Biochemist: A phenylalanine near the start of the ubiquitin-conjugating enzyme variant MMS2 sits among several side chains of our antibody Fv.

The target, MMS2, is: MSKVPRNFRLLEELEKGEKGFGPESCSYGLADSDDITMTKWNGTILGPPHSNHENRIYSLSIDCGPNYPDSPPKVTFISKINLPCVNPTTGEVQTDFHTLRDWKRAYTMETLLLDLRKEMATPANKKLRQPKEGETF

The starting binder is: VH: EVQLVQSGAEVKKPGESLKISCKGSGYTFTDYAIAWVRQMPGKGLEWMGMILISELYARYSPSFQGQVTISADKSITTAYLQWSSLKASDTAMYYCARRRLLRSRIEDYWGQGTLVTVSS VL: DIVMTQTPLSSPVTLGQPASISCRSSQSLVVRNGDTFLSWLQQRPGQPPRLLIYKVSNRYSGVPDRFSGSGAGTDFTLKISRVEAEDVGVYYCMQSSVLLDTFGGGTKVEIK

The two are predicted to dock like this:
């Protein structure tokens, strides 16, 4: 078998997310555990230290469409954030964000969340003024 | 009512091929996986692998990877376990079970078993 | 691969008395959301296995309340409060927290 199909790949990601990985800087899980297509997911990112995001917990919605993982997921921040790769009106992570733009089948929801966290800590972004904690899009 | 009905007992010689079946009824076949479980005479249960019916994709326990093929035919709601060349050590009872995914992850309904005897 | 170890191997029990079966996993079965996918199966002589308990302590439909499950992390127990003749058989624990499900070695319950 040359490729793991979408649903089996999502089962593998579910298992990994359920066991946890490394420091708990990011996590994800199913939004609807009754939906056997495993389309809707919740994600969280702990804002990185030494940034204006520090100690905030960001909630995200991740939509793994029918062509996942050949196509990237649709990712939307629920928690308000001032980050250039995030649409300031809708919270959607823009498709030109490098992880989505250069998406490969080997990338996972973990990859995506960790890359977004790294983006918060870049010199360009770490001092951006942030919305009031707790506000949502 | 949910049922899993397996094909009848088999008596084979080493080197022969075999394909045994497990027909599911009373539920939406594509919403579940089918797992296969081996029980050698007088021994415990061994999980062999499962097939995710919606995608016809099988995953195997390491001990069984390359030793058997798990497959299914959605149109007749049937899963299969197959050997290309049987060995005497394949003598066992083989069970299929419906495996729930996601929230509960259990083998909730079991077939009656298929006894496979491989004698030289 | 998660190894499941059951004790005792055999449990002869007087009718009406309790039985207790232990199962230990080689690693924690707890997933991040707190769920623990540990099940108990019963196999009566000459019959296929049947599900008794799932997610540690939930009785499956039609299972008598004399069966109960408990435990956490890596250590789990199946108890039969009052063993009846129909409870003779082999009991297996099973984990499904990791996709490659694994069974314990089994515990035979028999009437002495």
């Amino acid at each position: 078998m040359s490729k793991v199909p979408r649903n089996f790949r999502l089962l593998e990601e579910l298992e990994k997310g359920e066991k946890g990985f490394g420091p708990e800087s990011c996590s994800y899980g199913l939004a609807d555990s009754d939906d056997i297509t495993m389309t809707k997911w919740n994600g969280t990112i702990l804002g990185p230290p030494h940034s204006n995001h520090e100690n905030r917990i960001y909630s995200l919605s991740i939509d793994c469409g029918p062509n996942y993982p050949d196509s990237p997921p649709k990712v939307t921040f629920i928690s308000k954030i001032n980050l250039p790769c995030v649409n300031p009106t809708t919270g959607e992570v823009q498709t030109d964000f490098h992880t989505l733009r250069d998406w490969k089948r080997a990338y996972t929801m973990e990859t995506l969340l960790l890359d977004l966290r790294k983006e918060m800590a870049t010199p360009a972004n770490k001092k951006l003024r942030q919305p009031k904690e707790g506000e949502t899009f | 009512e949910v049922q899993l009905v397996q094909s009848g007992a088999e008596v084979k010689k080493p080197g022969e091929s075999l394909k045994i079946s497990c027909k599911g009824s009373g539920y939406t076949f594509t919403d579940y996986a089918i797992a296969w479980v081996r029980q050698m005479p007088g021994k415990g249960l061994e999980w062999m692998g499962m097939i995710l019916i919606s995608e016809l994709y099988a995953r195997y326990s390491p001990s069984f990877q390359g030793q058997v093929t798990i497959s299914a035919d959605k149109s007749i709601t049937t899963a299969y376990l197959q050997w290309s060349s049987l060995k005497a050590s394949d003598t066992a009872m083989y069970y299929c079970a419906r495996r729930r995914l996601l929230r509960s992850r259990i083998e909730d309904y079991w077939g009656q078993g298929t006894l496979v005897t491989v004698s030289s | 691969d998660i190894v499941m170890t059951q004790t005792p191997l055999s449990s002869p029990v007087t009718l009406g008395q309790p039985a207790s079966i232990s199962c230990r996993s080689s690693q924690s079965l707890v997933v991040r959301n707190g769920d623990t996918f540990l099940s108990w199966l019963q196999q009566r002589p000459g019959q296929p296995p049947r599900l008794l308990i799932y997610k540690v302590s939930n009785r499956y439909s039609g299972v008598p309340d004399r069966f109960s499950g408990s435990g956490a992390g890596t250590d789990f127990t199946l108890k039969i409060s009052r063993v009846e003749a129909e409870d003779v058989g082999v009991y297996y624990c099973m984990q499904s927290s990791v996709l490659l499900d694994t069974f314990g070695g089994g515990t035979k319950v028999e009437i002495k």

How do they meet?

Structural biologist: All structures and binding changes here are computed predictions, with nothing measured at the bench. H: and L: mark the binder's heavy and light chains, each numbered sequentially, and target residues have no prefix. Your phenylalanine is Phe8, surrounded by H:Met50, H:Leu52, H:Tyr57 and H:Arg59 of CDR-H2. The light chain meets Glu15, Glu18 and Lys19, while CDR-H3 reaches Glu18, Leu30, Asp34 and Met38.

Biochemist: Does H:A58Y with H:R59G tend to improve or spoil binding?

Structural biologist: It is predicted to do neither. In CDR-H2, H:Ala58 has no stable contact, while H:Arg59 lies against Phe8 and forms a salt bridge with Glu12. The variant sits in a different pose, with both new residues just grazing Asn55, so it says little about either swap in the original arrangement. The starting design stays.

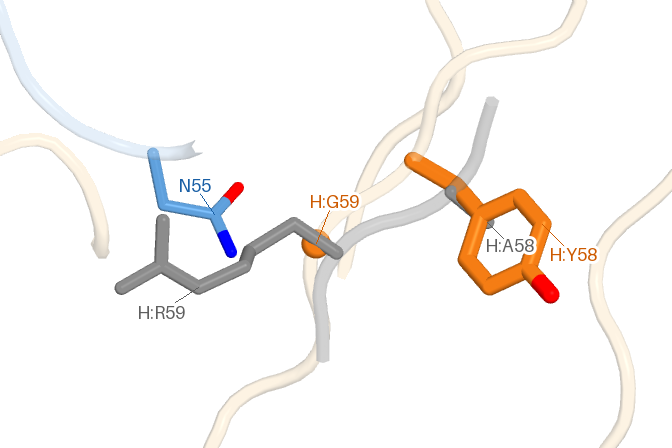
H:R59G and H:A58Y near Asn55, with the old binder laid onto the new pose, old side chains in gray, new ones in orange and target residues in blue. Each close-up shows one of several predicted models, with close polar atoms joined by dashes; the text follows the consensus of the predictions, so the two can differ.

Biochemist: What does L:V98T do to the strength of the complex?

Structural biologist: It strengthens it greatly in the prediction. L:Val98 in CDR-L3 rests against Lys19, whereas threonine rests against Glu15, and H:Leu102 gains contact with Ile36. Threonine keeps valine's branched shape but replaces a methyl with a hydroxyl, which may suit this charged stretch of helix. This becomes the best design so far.

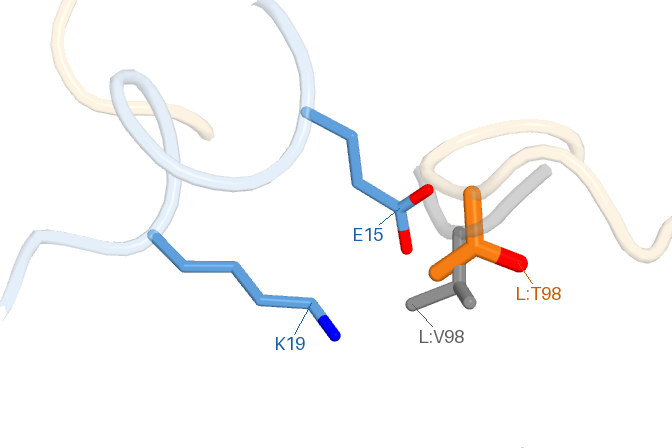
L:V98T with the target's Glu15 and Lys19.

Biochemist: Would H:R103E strengthen the binder's grip?

Structural biologist: Yes, predicted binding strengthens. H:Arg103 in CDR-H3 forms a salt bridge with Asp34, while glutamate only brushes Ser33 and Asp34. Giving up a salt bridge and placing two acids near each other would ordinarily look unfavorable, so the contacts don't explain the gain. The swap is carried forward.

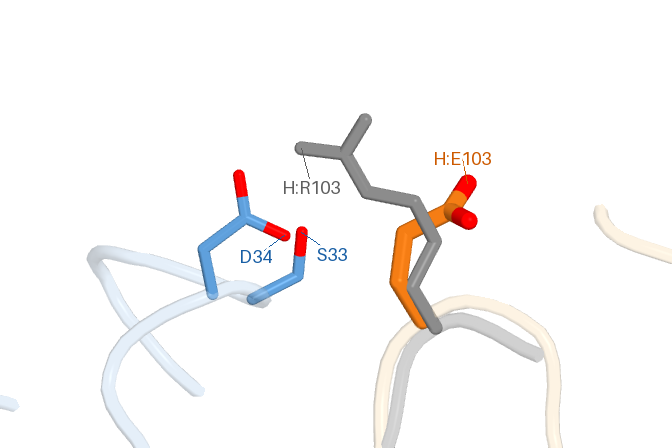
H:R103E beside the target's Ser33 and Asp34.

Biochemist: Does H:R59Q with H:E103Y retain, exceed or fall short of the binding of the best design so far?

Structural biologist: It is expected to retain it. H:Gln59 still leans on Phe8 but cannot form the salt bridge with Glu12. H:Tyr103 skims Ser33 and Asp34 much as glutamate does, and the backbone of L:Leu99 gains a hydrogen bond to Glu15. Losses and gains may offset each other, but the two swaps cannot be separated here. Neither is kept.

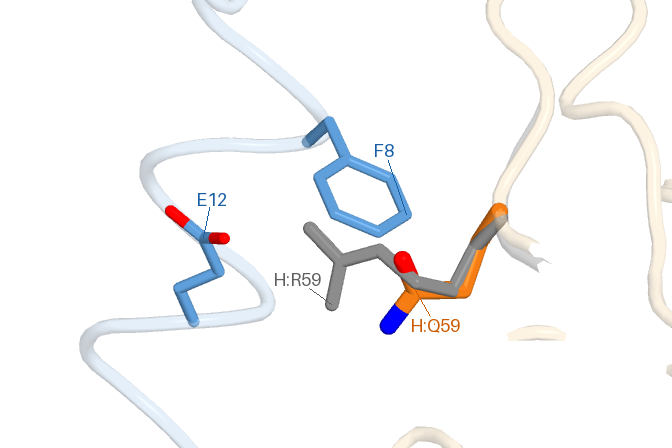
H:R59Q with the target's Phe8 and Glu12.

Biochemist: Would H:L102S with L:T98R hurt how the binder sticks?

Structural biologist: Yes, it's predicted to hurt badly. H:Leu102 nestles against Leu30, Ser33 and Met38, and L:Thr98 against Glu15. The variant has no reliable pose, so its contacts are unknown. Serine may be too small and polar for that largely hydrophobic patch, or arginine too bulky beside the helix; either or both could be responsible. Both are dropped.

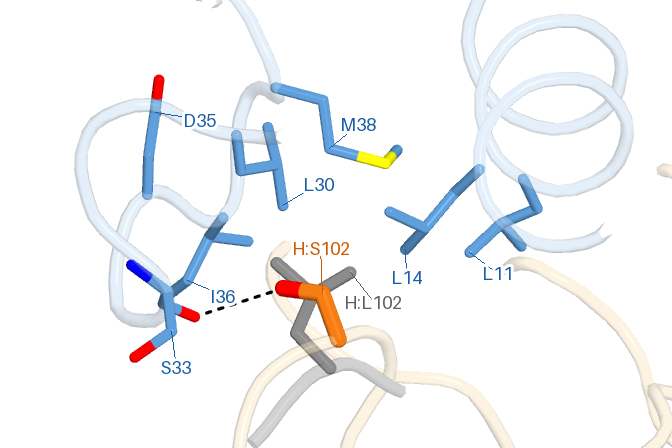
H:L102S with target residues including Leu30, Ser33, Ile36 and Met38.

Biochemist: What happens to binding when the binder carries H:E55I?

Structural biologist: Predicted binding deteriorates sharply. H:Glu55 in CDR-H2 touches Pro5 and Asn7 and hydrogen-bonds to the backbone of Arg6, Asn7 and Phe8. The first turn of a helix exposes backbone NH groups, which a carboxylate is well suited to cap. Isoleucine's side chain cannot accept those bonds, which may be why the variant finds no convincing placement. Glutamate stays.

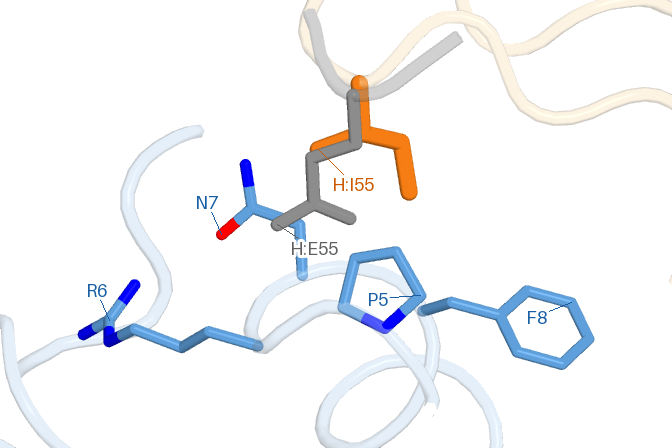
H:E55I with the target's Pro5, Arg6, Asn7 and Phe8.

Biochemist: Does H:Y57M tend to improve binding or spoil it?

Structural biologist: It is predicted to spoil it severely. H:Tyr57, in the same loop, covers Val4, Pro5 and Phe8, and methionine keeps only the last two. H:Ser54 loses its hydrogen bond to Asn7, and H:Glu55 loses those to the backbone of Arg6 and Asn7. H:Glu55 gains another bond to Asn7 and H:Leu52 reaches Leu11, apparently without compensating. I infer that the ring both covers this surface and steadies its neighbors, so being hydrophobic is not enough. Tyrosine stays.

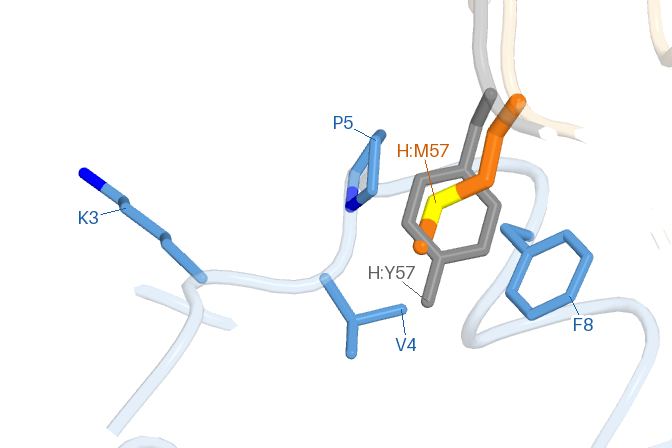
H:Y57M with the target's Lys3, Val4, Pro5 and Phe8.

Biochemist: What do H:Y57K and L:R32Q together do to the strength of the complex?

Structural biologist: They weaken it, as modelled. Beforehand, H:Tyr57 covers its nonpolar patch, and L:Arg32 in CDR-L1 touches Glu18 and Gly20, with a backbone-to-backbone hydrogen bond to Glu18. The variant docks differently: H:Lys57 forms a salt bridge with Glu54, while L:Gln32 touches Ser79 and Thr136 and hydrogen-bonds to Ser79 and the Gly134 backbone. These new contacts seem not to make up for the old ones, though neither swap can be blamed alone. Both are left behind.

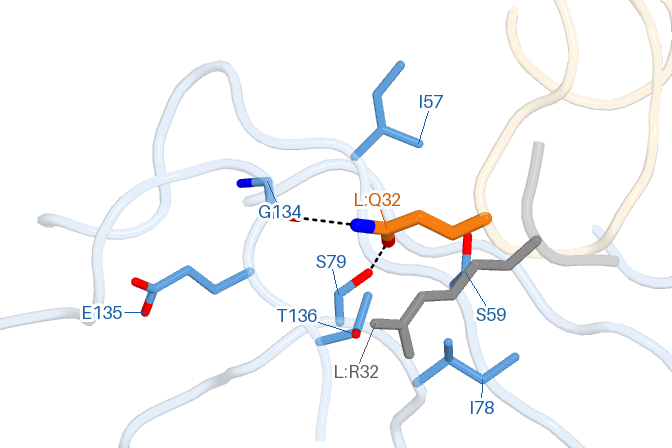
L:R32Q near the target's Ser79, Gly134 and Thr136, with the old binder laid onto the new pose.

Biochemist: Would H:R59Y tighten the grip on the target?

Structural biologist: No, it weakens the predicted grip. Arginine engages both Phe8 and Glu12, whereas tyrosine makes no lasting contact and the pose shifts. An aromatic ring might seem a natural partner for Phe8, but it may fit this space less well than a flexible chain. Arginine stays.

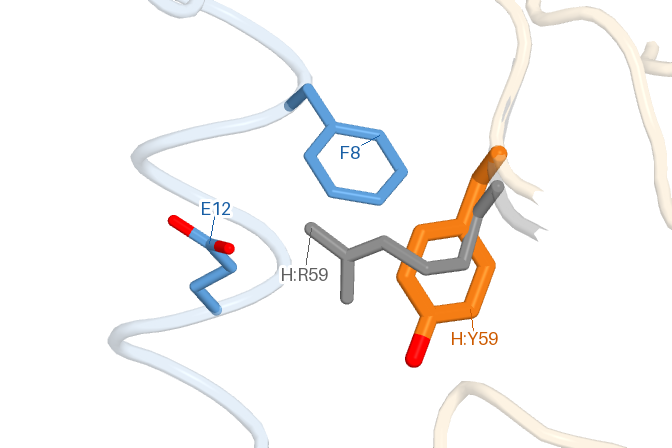
H:R59Y with the target's Phe8 and Glu12.

Biochemist: Does the L:S97T variant match, exceed or fall short of the best design so far?

Structural biologist: It matches it in computed binding. Serine and threonine both only graze Glu15 from CDR-L3, so the extra methyl probably has little to act on. The swap is not kept.

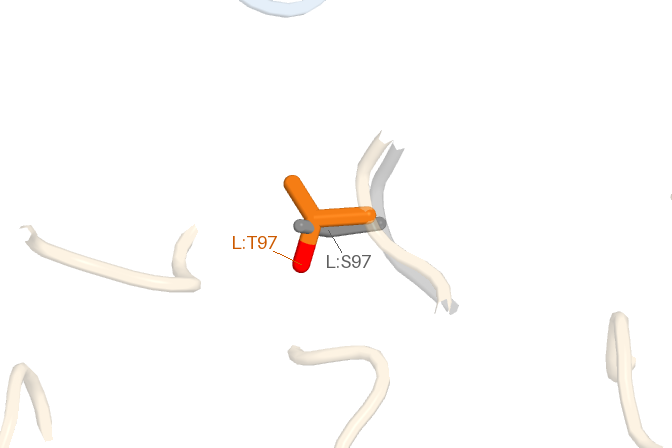
L:S97T, with no target residue close enough to be drawn.

Biochemist: Would L:L99P hurt how the binder sticks?

Structural biologist: Yes, it's predicted to hurt a great deal. In the best design so far, L:Leu99 of CDR-L3 fits against Phe8, Leu11 and Glu12, while proline meets only Glu15. H:Arg59 switches its salt bridge from Glu12 to Glu15, L:Thr98 loses Glu15, and H:Ser54 loses its bond to Asn7. Proline's shorter reach and constrained backbone plausibly disturb the fit along the helix. Leucine stays.

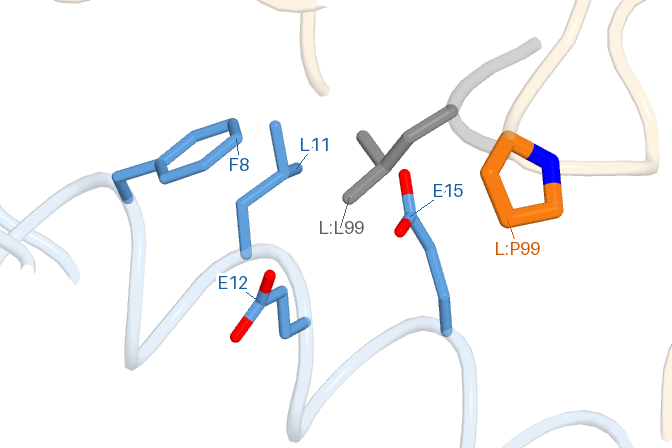
L:L99P with the target's Phe8, Leu11, Glu12 and Glu15.

Biochemist: What happens to binding with H:Y57Q?

Structural biologist: It is expected to deteriorate greatly. Tyrosine's contacts with Val4, Pro5 and Phe8 give way to a complex too uncertain to interpret. Glutamine, like methionine and lysine, lacks a broad, flat face, which supports the idea that the ring matters here. The swap is dropped.

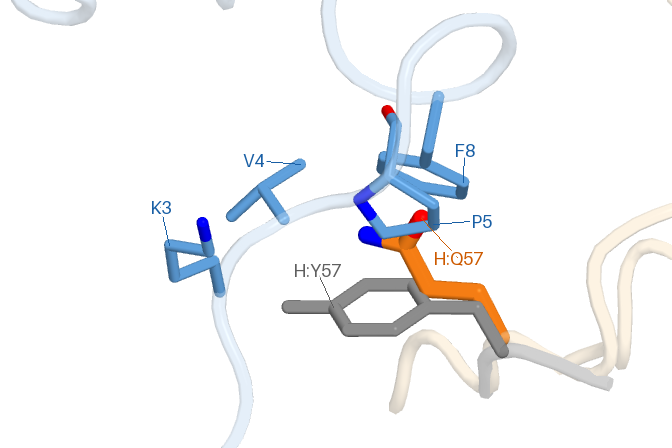
H:Y57Q laid onto the earlier design's pose, with the target's Lys3, Val4, Pro5 and Phe8.

Biochemist: Could you tell me whether H:D31N with H:E103G improves or spoils binding?

Structural biologist: The pair is predicted to improve it. In CDR-H1, H:Asn31 brushes Ile36 just as aspartate does. H:Glu103 skims Ser33 and Asp34, glycine skims only Ser33, and the L:Leu99 backbone gains a hydrogen bond to Glu15. Removing two negative charges near the acidic loop bearing Asp34 and Asp35 may ease repulsion, but neither swap can take the credit alone. Both are carried forward.

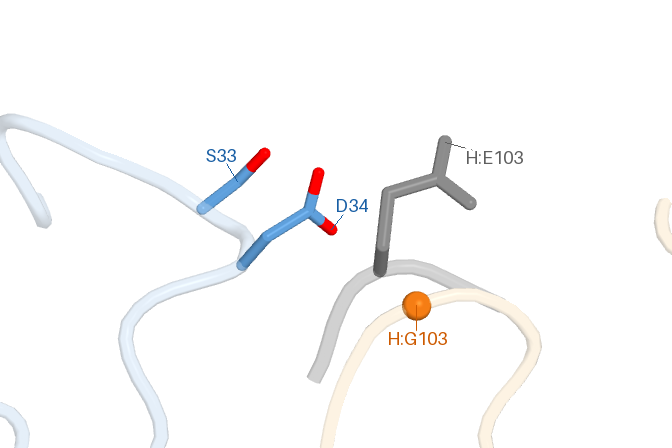
H:E103G beside the target's Ser33 and Asp34.

Biochemist: What does H:R59L do to the strength of the complex?

Structural biologist: It weakens it in the prediction. Leucine keeps contact with Phe8 but loses the Glu12 salt bridge, and H:Leu52 loses Asn7. The bridge may not be the whole story, since the glycine and glutamine variants hold level without it, albeit alongside other swaps. Perhaps bulky hydrophobic side chains suit this partly charged spot poorly. Arginine stays.

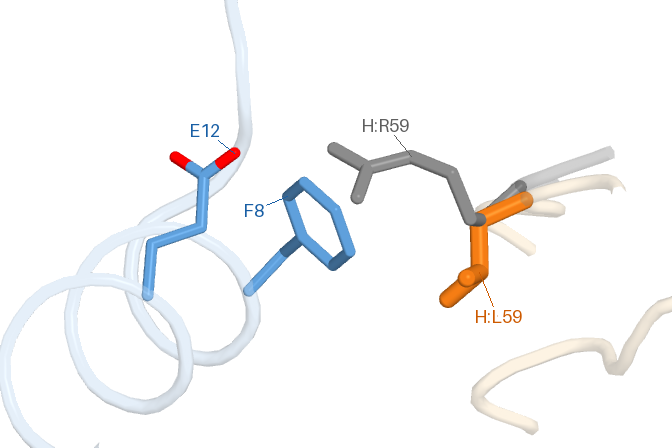
H:R59L with the target's Phe8 and Glu12.

Biochemist: Which design comes out best overall?

Structural biologist: The one carrying L:V98T, H:D31N and H:R103G relative to the start. Its predicted binding is far better than the starting design's, and its interface is modelled with confidence.

Its sequence is: VH: EVQLVQSGAEVKKPGESLKISCKGSGYTFTNYAIAWVRQMPGKGLEWMGMILISELYARYSPSFQGQVTISADKSITTAYLQWSSLKASDTAMYYCARRRLLGSRIEDYWGQGTLVTVSS VL: DIVMTQTPLSSPVTLGQPASISCRSSQSLVVRNGDTFLSWLQQRPGQPPRLLIYKVSNRYSGVPDRFSGSGAGTDFTLKISRVEAEDVGVYYCMQSSTLLDTFGGGTKVEIK

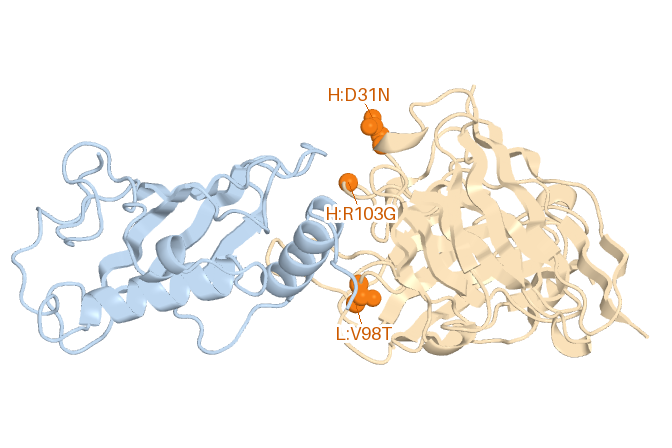
The whole final complex, with the target pale blue, the binder pale orange and the side chains that differ from the start as orange spheres.

Biochemist: So what does this target want from a binder?

Structural biologist: The predictions favor an interface built around Phe8 and its helix: a carboxylate at H:Glu55 to cap the first turn, an aromatic ring at H:Tyr57, and hydrophobic reach at L:Leu99. They prefer small, polar L:Thr98 to valine, and H:Arg59 to leucine or tyrosine. H:Leu102 covers Leu30 and Met38 and seems worth keeping, though no variant changes it alone. H:Arg105, L:Val31 and L:Arg32 hold Glu18 farther along the helix.

Near the acidic loop, they favor the uncharged pair H:Asn31 and H:Gly103, with no need for a salt bridge to Asp34. They argue against removing the helix cap, trading the tyrosine ring for a flexible chain, or putting proline in place of L:Leu99.